# Side-chain requirements of a minibinder against a GRAM domain-containing protein

The target is a GRAM domain-containing protein from Paenibacillus pini.

Target sequence: MQMKTTGEILLTKPANLFRGMEAVGGKLKITGDRVIFNATRLNVQRDSLEIPMSDIQEVERRNTLRIVPNGITIKLRSGKEYRFVIKDRDQVIELIHNKIGK

Starting binder sequence: QDLMELLDDPEAIAKMGFTEFDRRFKDWVKRARRENRIEKLSRQELRLLAQVFYNMFMDAMEEVLEAQ

Structure prediction before any mutation:
């Protein structure tokens, strides 16, 4: 099997990723086969987060702390969860669902 | 106008500037405490809330500066 490592970026949105006790600001990007988050601005270099669409079991609306709007949770088949705050979350959810909702 | 609504408007945030944004965020927290929405949050959760708000402010400023 041959691996394709680059897909066209279909969507880029400003986002915060919750990592432990930190909210990391950056950009969330969606390709045909991945969700990618890159931390931005004057941050120390950090590994990017890449989630293959095939690893995603579910994406749902979930406001972190009940008062932070535009929250989503990406649930992986492994049981791992990633929580984001992201602009235009319905557009993001719809796109991910199209890629995973076989 | 509620600060949460302004976070979706980069131009309004840019006009406000950091000093006024910081003042409004602090006022927003005080109102949320009076309404019992934040008193249920831990210190760490309050720190996360602040991080999200300031990250969003910085993202809004970047968008406005990049549009010039």
């Amino acid at each position: 099997m041959q691996m394709k490592t680059t897909g066209e970026i279909l969507l880029t949105k400003p986002a915060n990723l919750f990592r432990g006790m930190e909210a990391v600001g950056g950009k969330l990007k969606i390709t045909g086969d991945r969700v990618i988050f890159n931390a931005t601005r004057l941050n120390v270099q950090r590994d990017s987060l890449e989630i293959p669409m095939s690893d995603i079991q579910e994406v749902e609306r979930r406001n972190t702390l009940r008062i932070v709007p535009n929250g989503i949770t990406i649930k992986l088949r492994s049981g791992k969860e990633y929580r984001f705050v992201i602009k235009d979350r319905d557009q993001v959810i719809e796109l991910i669902h199209n890629k995973i909702g076989k | 106008q509620d600060l949460m609504e302004l976070l979706d408007d980069p131009e309004a945030i840019a006009k406000m500037g950091f000093t006024e944004f910081d003042r409004r965020f602090k006022d927003w927290v005080k109102r949320a405490r009076r309404e019992n929405r934040i008193e249920k949050l831990s210190r760490q959760e309050l720190r996360l809330l602040a991080q999200v708000f300031y990250n969003m402010f910085m993202d809004a400023m970047e968008e406005v500066l990049e549009a010039q």

All structures and binding changes here reflect a computer model's assessment of each variant, not measurements.

## Helix 4 and the adjoining loop

On a first look, the binder replacement Glu45→Leu is predicted to hurt binding. The glutamate, in helix 4, rests against target Leu65. Although leucine might seem a natural partner there, the variant cannot be placed reliably on the target, leaving the cause unclear. The starting design remains the current lead.

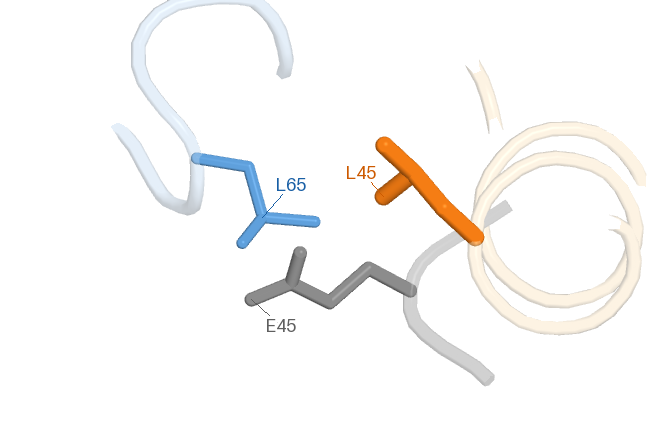
Glu45→Leu beside target Leu65, with the old side chain in gray, the new one in orange and the target in blue. Dashes in these pictures mark polar contacts in a single prediction; the text follows the consensus of the predictions, so the two can differ.

The paired replacements Leu41→Phe and Glu45→Arg are neutral for predicted affinity. Loop position 41 trades target Leu65 for Ile67, which binder Ile38 releases, while Arg45 still meets target Leu65. Position 45 apparently tolerates a long side chain of either charge here, but neither change is kept.

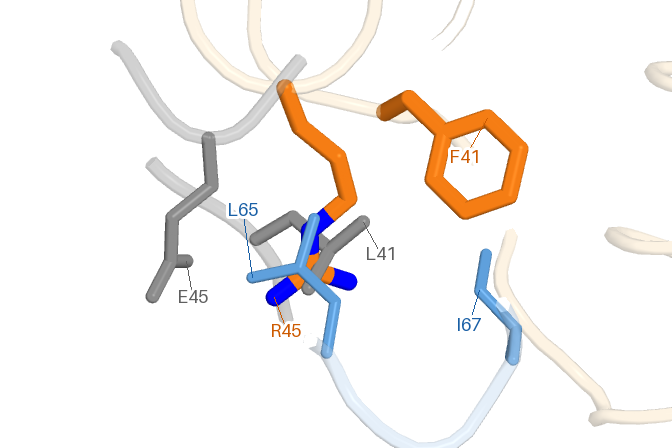
Leu41→Phe and Glu45→Arg with target Leu65 and Ile67.

With Leu48→Glu and Leu49→Glu, the modelled binder is far looser than the current lead. In helix 4, Leu48 covers target Phe18, Met21, Glu22 and Ala23, and binder Leu49 meets target Ile67. No dependable binding arrangement survives, probably because burying two carboxylates against this largely nonpolar surface is costly.

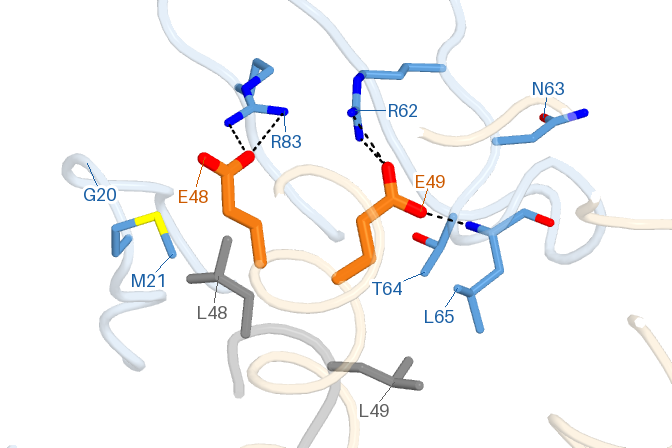
Leu48→Glu and Leu49→Glu near target Met21, Leu65 and Arg83.

Asp59→Trp seems to leave predicted binding unchanged and is set aside. Further along helix 4, the aspartate forms a salt bridge with target Arg41. Tryptophan instead spreads over target Pro14, Ala15, Asn16, Gly25 and Gly26, hydrogen-bonding to the Gly26 backbone. Binder Glu62 also loses its bridge to target Arg41, while binder Glu66 gains one to target Lys27, so gains and losses may cancel.

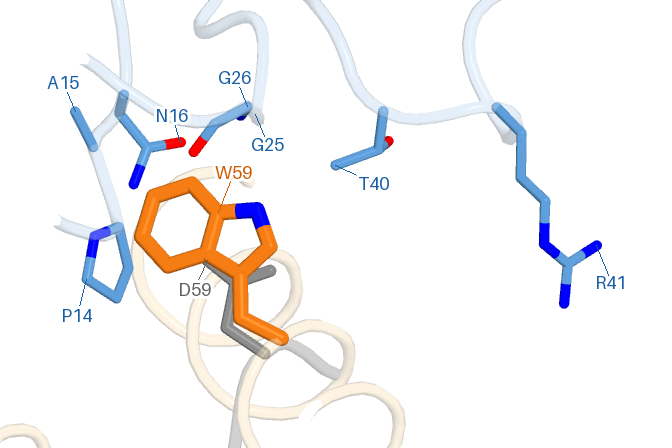
Asp59→Trp with target Pro14, Asn16, Gly26 and Arg41.

## Helix 1 and the polar contacts of helix 4

The Met4→Asn and Asp8→Glu replacements together have no appreciable effect on computed affinity. Position 4, in helix 1, still touches target Pro69. In the following loop, Asp8 only grazes target Lys87, whereas the longer Glu8 hydrogen-bonds to target Asn70 while preserving the charge. Neither is adopted.

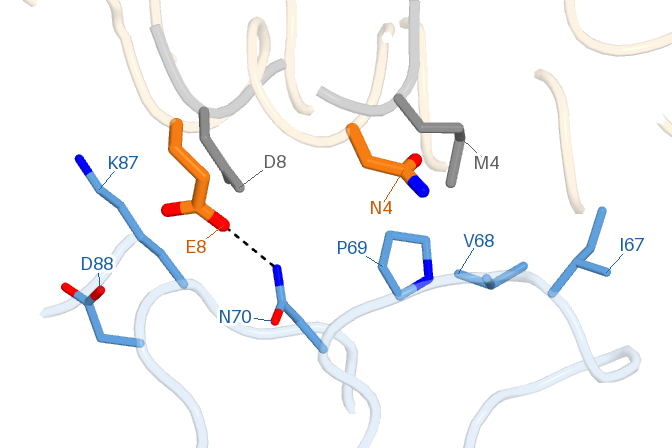
Met4→Asn and Asp8→Glu with target Pro69, Asn70 and Lys87.

When Gln51→Arg and Asn55→Leu are evaluated, the result is a looser predicted binder than the current lead. Both original helix 4 amides hydrogen-bond to the backbone of target Ala23, and Asn55 also bonds to target Asn16. The variant has no reliable placement. Leucine's side chain cannot make such bonds, a plausible cause, although arginine may share responsibility.

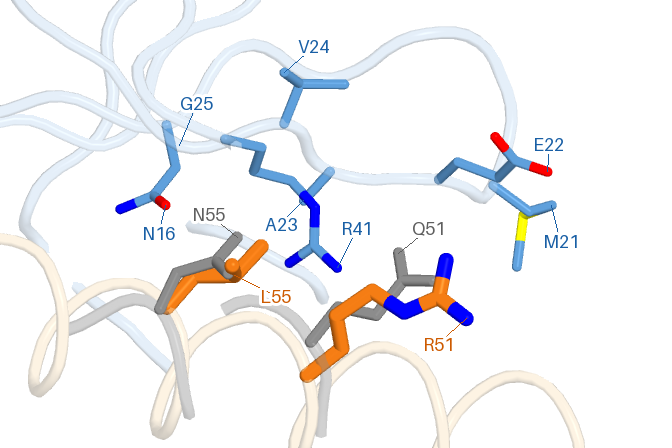
Gln51→Arg and Asn55→Leu with target Asn16, Ala23 and Gly25.

Met58→Arg appears to help predicted binding greatly, and this variant becomes the current lead. The helix 4 methionine scarcely reaches target Arg41, whereas arginine lies against it. Two positive side chains make an unlikely pair, so this contact alone does not explain the gain. Distant changes may contribute: binder Asp8 gains a salt bridge to target Lys13, and binder Trp28 and Ala32 meet target Val68 and Ile67, respectively, although binder Met4, Ile38 and Glu45 lose their earlier packing.

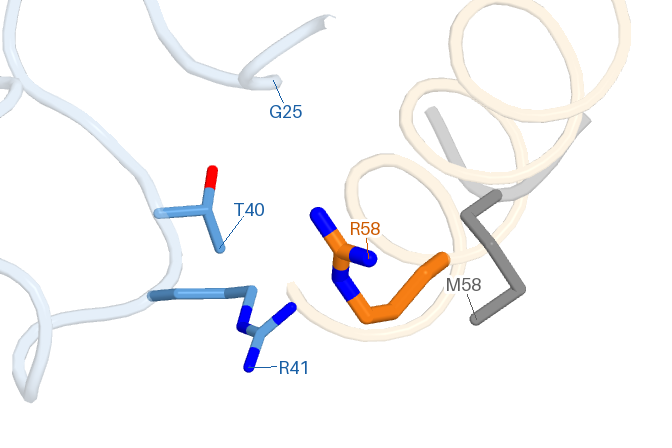
Met58→Arg with target Gly25, Thr40 and Arg41.

## Helix 3 and the loop facing target Ile67

Together, Asp27→Ala and Glu39→Pro sharply reduce predicted affinity. Position 27, in helix 3, has no stable target contact before or after, and loop position 39 goes from none to brushing target Leu65 and Ile67. The binder shifts, losing its links from Asp8 to target Lys13 and from Trp28 to target Val68. Proline may constrain the loop unfavorably, but its effect is not isolated.

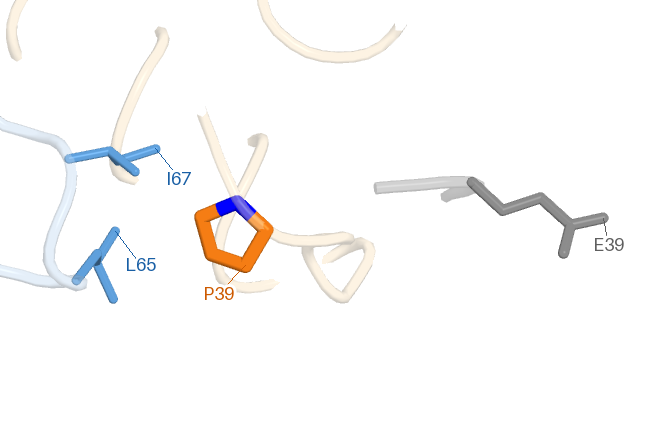
Glu39→Pro near target Leu65 and Ile67, with the old binder laid onto the new pose.

With Ile38→Leu, the binder is expected to hold far more loosely than the current lead. This loop residue moves from target Arg66 to Ile67, and the contacts that binder Asp8, Trp28 and Ala32 gained alongside Arg58 disappear. Since only side-chain branching changes, the loop's precise shape may influence how the whole binder sits.

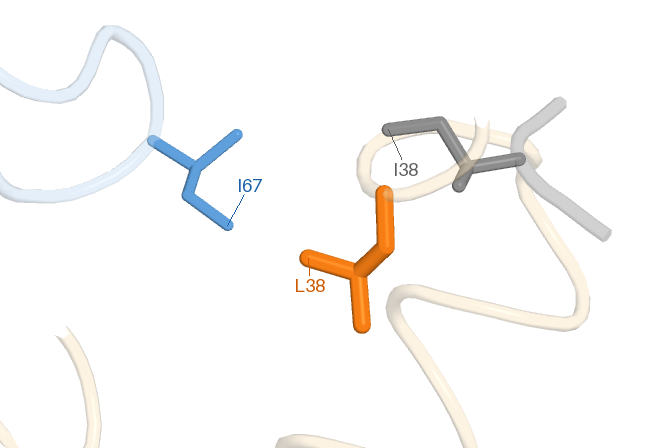
Ile38→Leu near target Ile67, with the old binder laid onto the new pose.

## The target strands around Asn16 and Val85

Met56→Asp seems to hurt modelled binding severely. The helix 4 methionine lies at the edge of contact with target Pro14, Ala15, Asn16 and Val85. Aspartate gains a hydrogen bond to that asparagine, but this probably cannot repay the cost of placing a charge in partly nonpolar surroundings. Binder Asp8 again loses target Lys13.

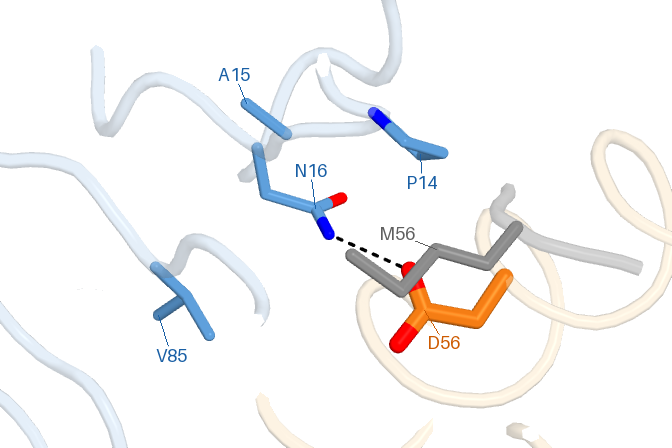
Met56→Asp with target Pro14, Ala15, Asn16 and Val85.

The binder replacements Leu7→Tyr and Leu65→Ala enhance predicted affinity, and both join Arg58 in the current lead. In helix 1, Leu7 only skims target Pro14. Tyrosine fits against target Pro14, Ala15, Val85 and Lys87, hydrogen-bonding to the backbone of Ala15 and to both backbone and side chain of Asn16. Its ring and hydroxyl seem suited to this mixed surface. Binder position 65 makes no steady contact in either form, so tyrosine is the likelier contributor, though it is not tested alone.

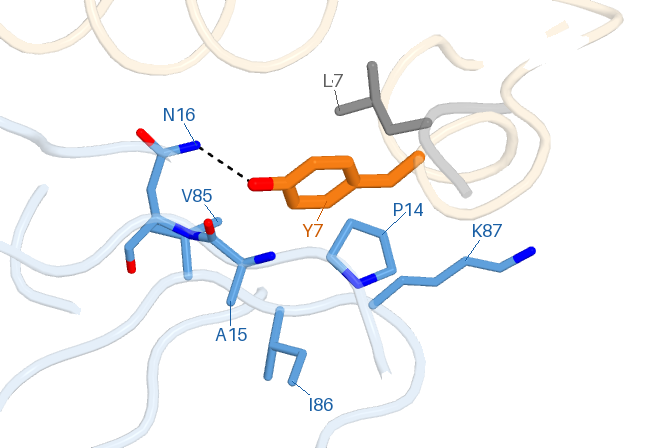
Leu7→Tyr with target Pro14, Ala15, Asn16, Val85 and Lys87.

Evaluating Asp8→Leu with Val52→Tyr gives a far looser predicted binder than the current lead. Leucine keeps contact with target Lys87 but forfeits aspartate's salt bridges to target Lys13 and Lys87. In helix 4, Val52 meets target Asn16 and Phe18, and tyrosine additionally reaches target Val68 and Val85. Binder Tyr7 loses some contacts, so crowding, lost charge or both may be responsible.

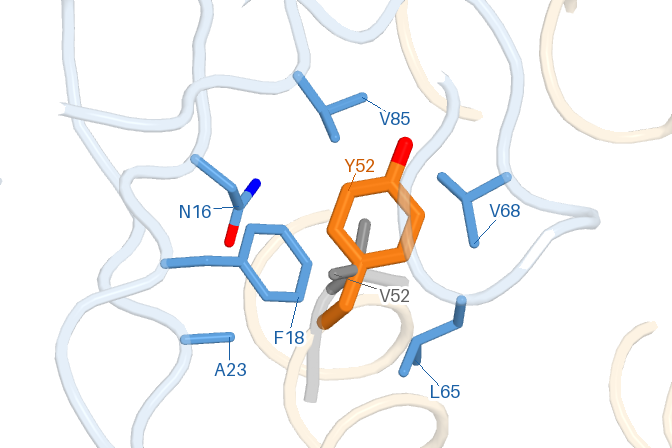
Val52→Tyr with target Asn16, Phe18, Val68 and Val85.

## The edge beside target Arg41

The reversion Arg58→Met is predicted to hurt binding badly. Methionine removes the close approach of like charges at target Arg41 but makes no lasting contact itself, and binder Trp28 loses target Ile67 and Val68. The result supports arginine at this position, perhaps through an indirect effect on the binder's seating.

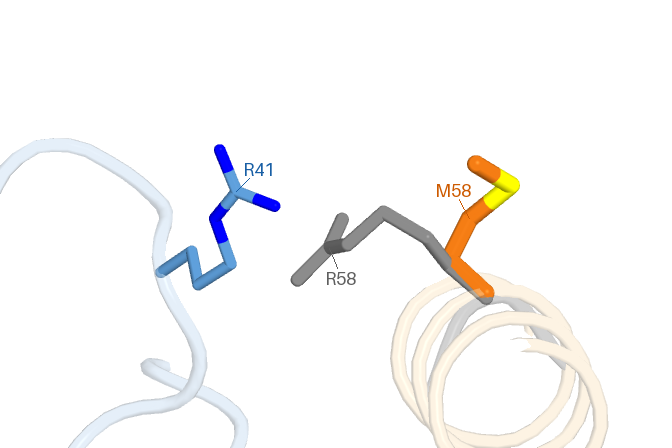
Arg58→Met beside target Arg41.

## The surfaces around target Lys87 and Leu65

The Tyr7→Ile and Asn36→Ala replacements lower computed affinity. Isoleucine still touches target Pro14 and Lys87 but lacks tyrosine's hydrogen bonds and its reach to target Ala15 and Val85. In helix 3, alanine retains little of asparagine's contact with target Ile67. Either shortened side chain could account for the decline.

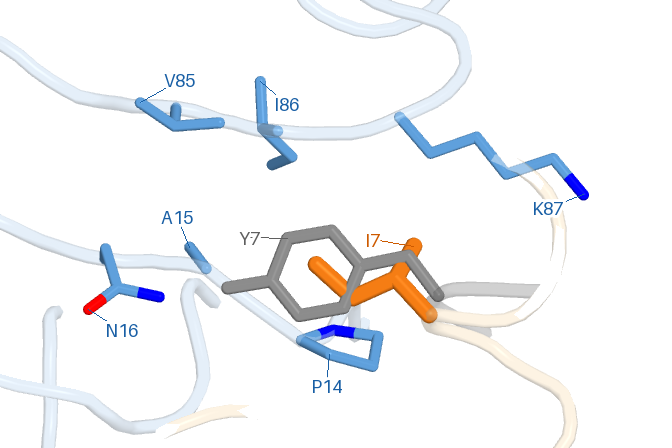
Tyr7→Ile with target Pro14, Asn16, Val85 and Lys87.

With Asp8→Ala and Leu49→Gln, modelled binding is much weaker than in the current lead. No trustworthy complex emerges, so only the old contacts offer guidance. Alanine cannot form salt bridges to target Lys13 and Lys87, and glutamine puts a polar amide where leucine meets target Leu65 and Ile67.

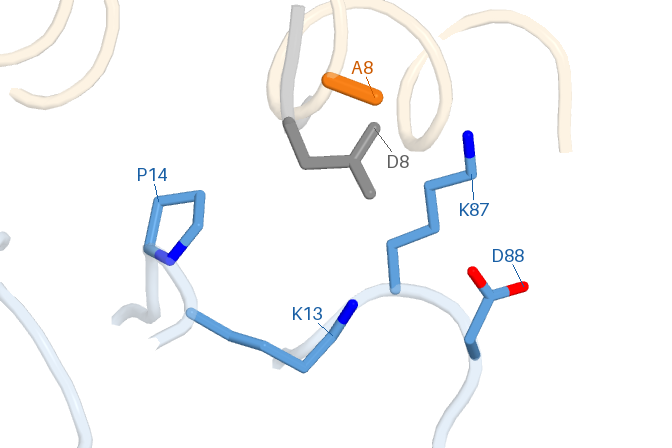
Asp8→Ala near target Lys13 and Lys87, with the variant laid onto the earlier design's pose.

Asp8→Tyr alone appears to impair predicted binding. The ring lies against target Lys87, but the salt bridges vanish, as does the backbone hydrogen bond from binder Glu5 to that lysine. Aromatic packing seems an inadequate substitute for charge pairing.

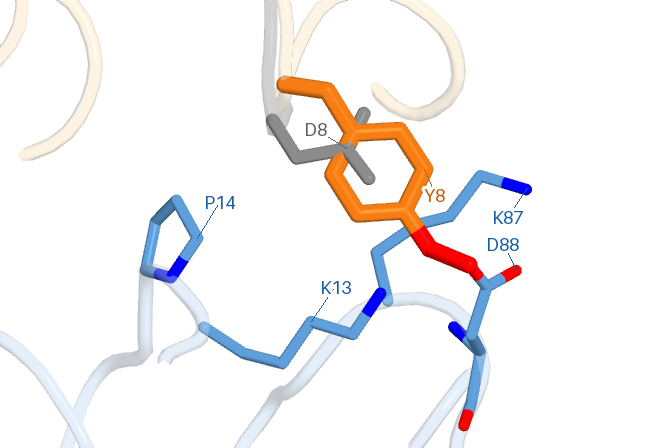
Asp8→Tyr with target Lys13, Pro14, Lys87 and Asp88.

Combining Leu48→Gln with Arg58→Met greatly reduces expected affinity. Leu48 touches target Glu22 and Leu65; glutamine leaves the latter for target Phe18 and Met21 and hydrogen-bonds to the target Gly20 backbone. Binder Met58 again lacks a stable contact. Because that reversion is very damaging alone, glutamine's own effect cannot be judged.

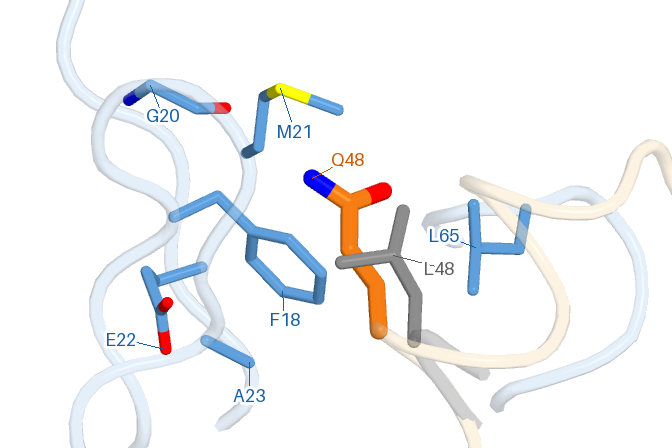
Leu48→Gln with target Phe18, Gly20, Met21, Glu22 and Leu65.

When Asp8→Asn is evaluated, the predicted binder is looser than the current lead. Asparagine stays against target Lys87 and turns a potential repulsion from target Asp88 into a hydrogen bond, yet loses the lysine salt bridges. Its size nearly matches aspartate's, which suggests that negative charge is what matters.

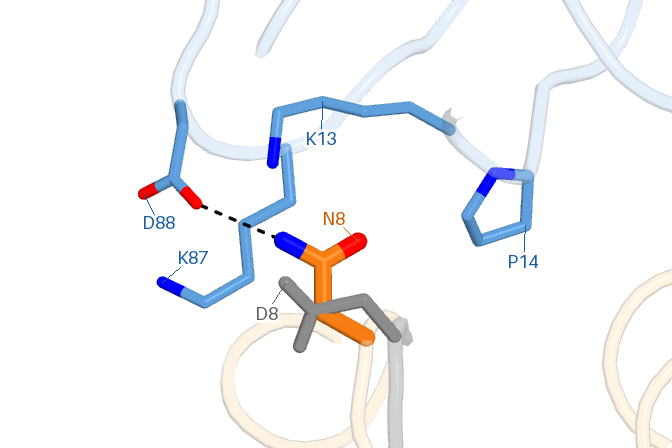
Asp8→Asn with target Lys13, Lys87 and Asp88.

Glu45→Asp with Leu49→Gln seems to weaken computed binding drastically. Glu45 forms a salt bridge with target Arg66 in the current lead, whereas the shorter aspartate only rests on target Leu65. Glutamine keeps target Leu65 but exchanges target Ile67 for Val68. Lost reach and added polarity are both plausible causes.

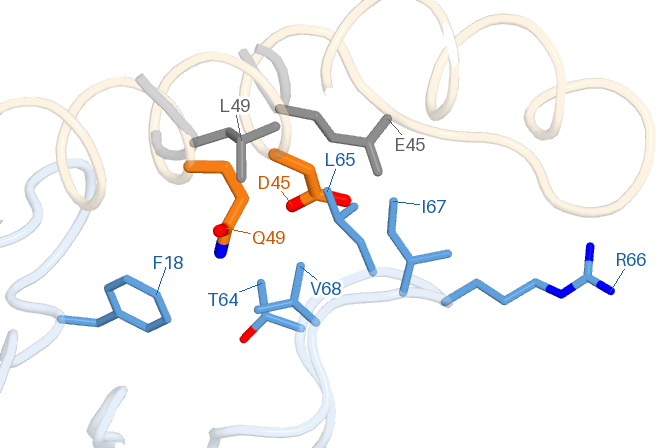
Glu45→Asp and Leu49→Gln with target Leu65, Arg66, Ile67 and Val68.

## The interface as a whole

The best design carries Leu7→Tyr, Met58→Arg and Leu65→Ala. Its interface is modelled with confidence, and it is predicted to bind far better than the starting design.

Final binder sequence: QDLMELYDDPEAIAKMGFTEFDRRFKDWVKRARRENRIEKLSRQELRLLAQVFYNMFRDAMEEVAEAQ

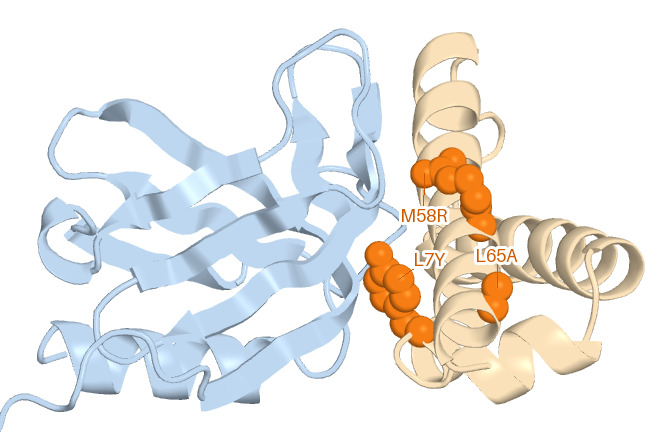
The whole final complex, with the target in pale blue, the binder in pale orange and side chains that differ from the start as orange spheres.

The predictions favor arginine at binder position 58, although local contacts do not explain why, and a negative charge at position 8, near target Lys13 and Lys87. Paired replacements suggest, less firmly, tyrosine at position 7 against target Pro14 to Asn16, leucines at 48 and 49 around target Leu65 and Ile67, a compact valine at 52, and hydrogen-bonding amides at 51 and 55 facing target Ala23 and Asn16.

They also favor retaining binder Ile38, Glu45 and Met56. The changes to avoid are leucine at 38 or 45, acidic residues at 56 or at 48 and 49 together, uncharged residues at 8, and possibly proline at 39. On this target, a new local contact seems to help little when established contacts elsewhere are lost.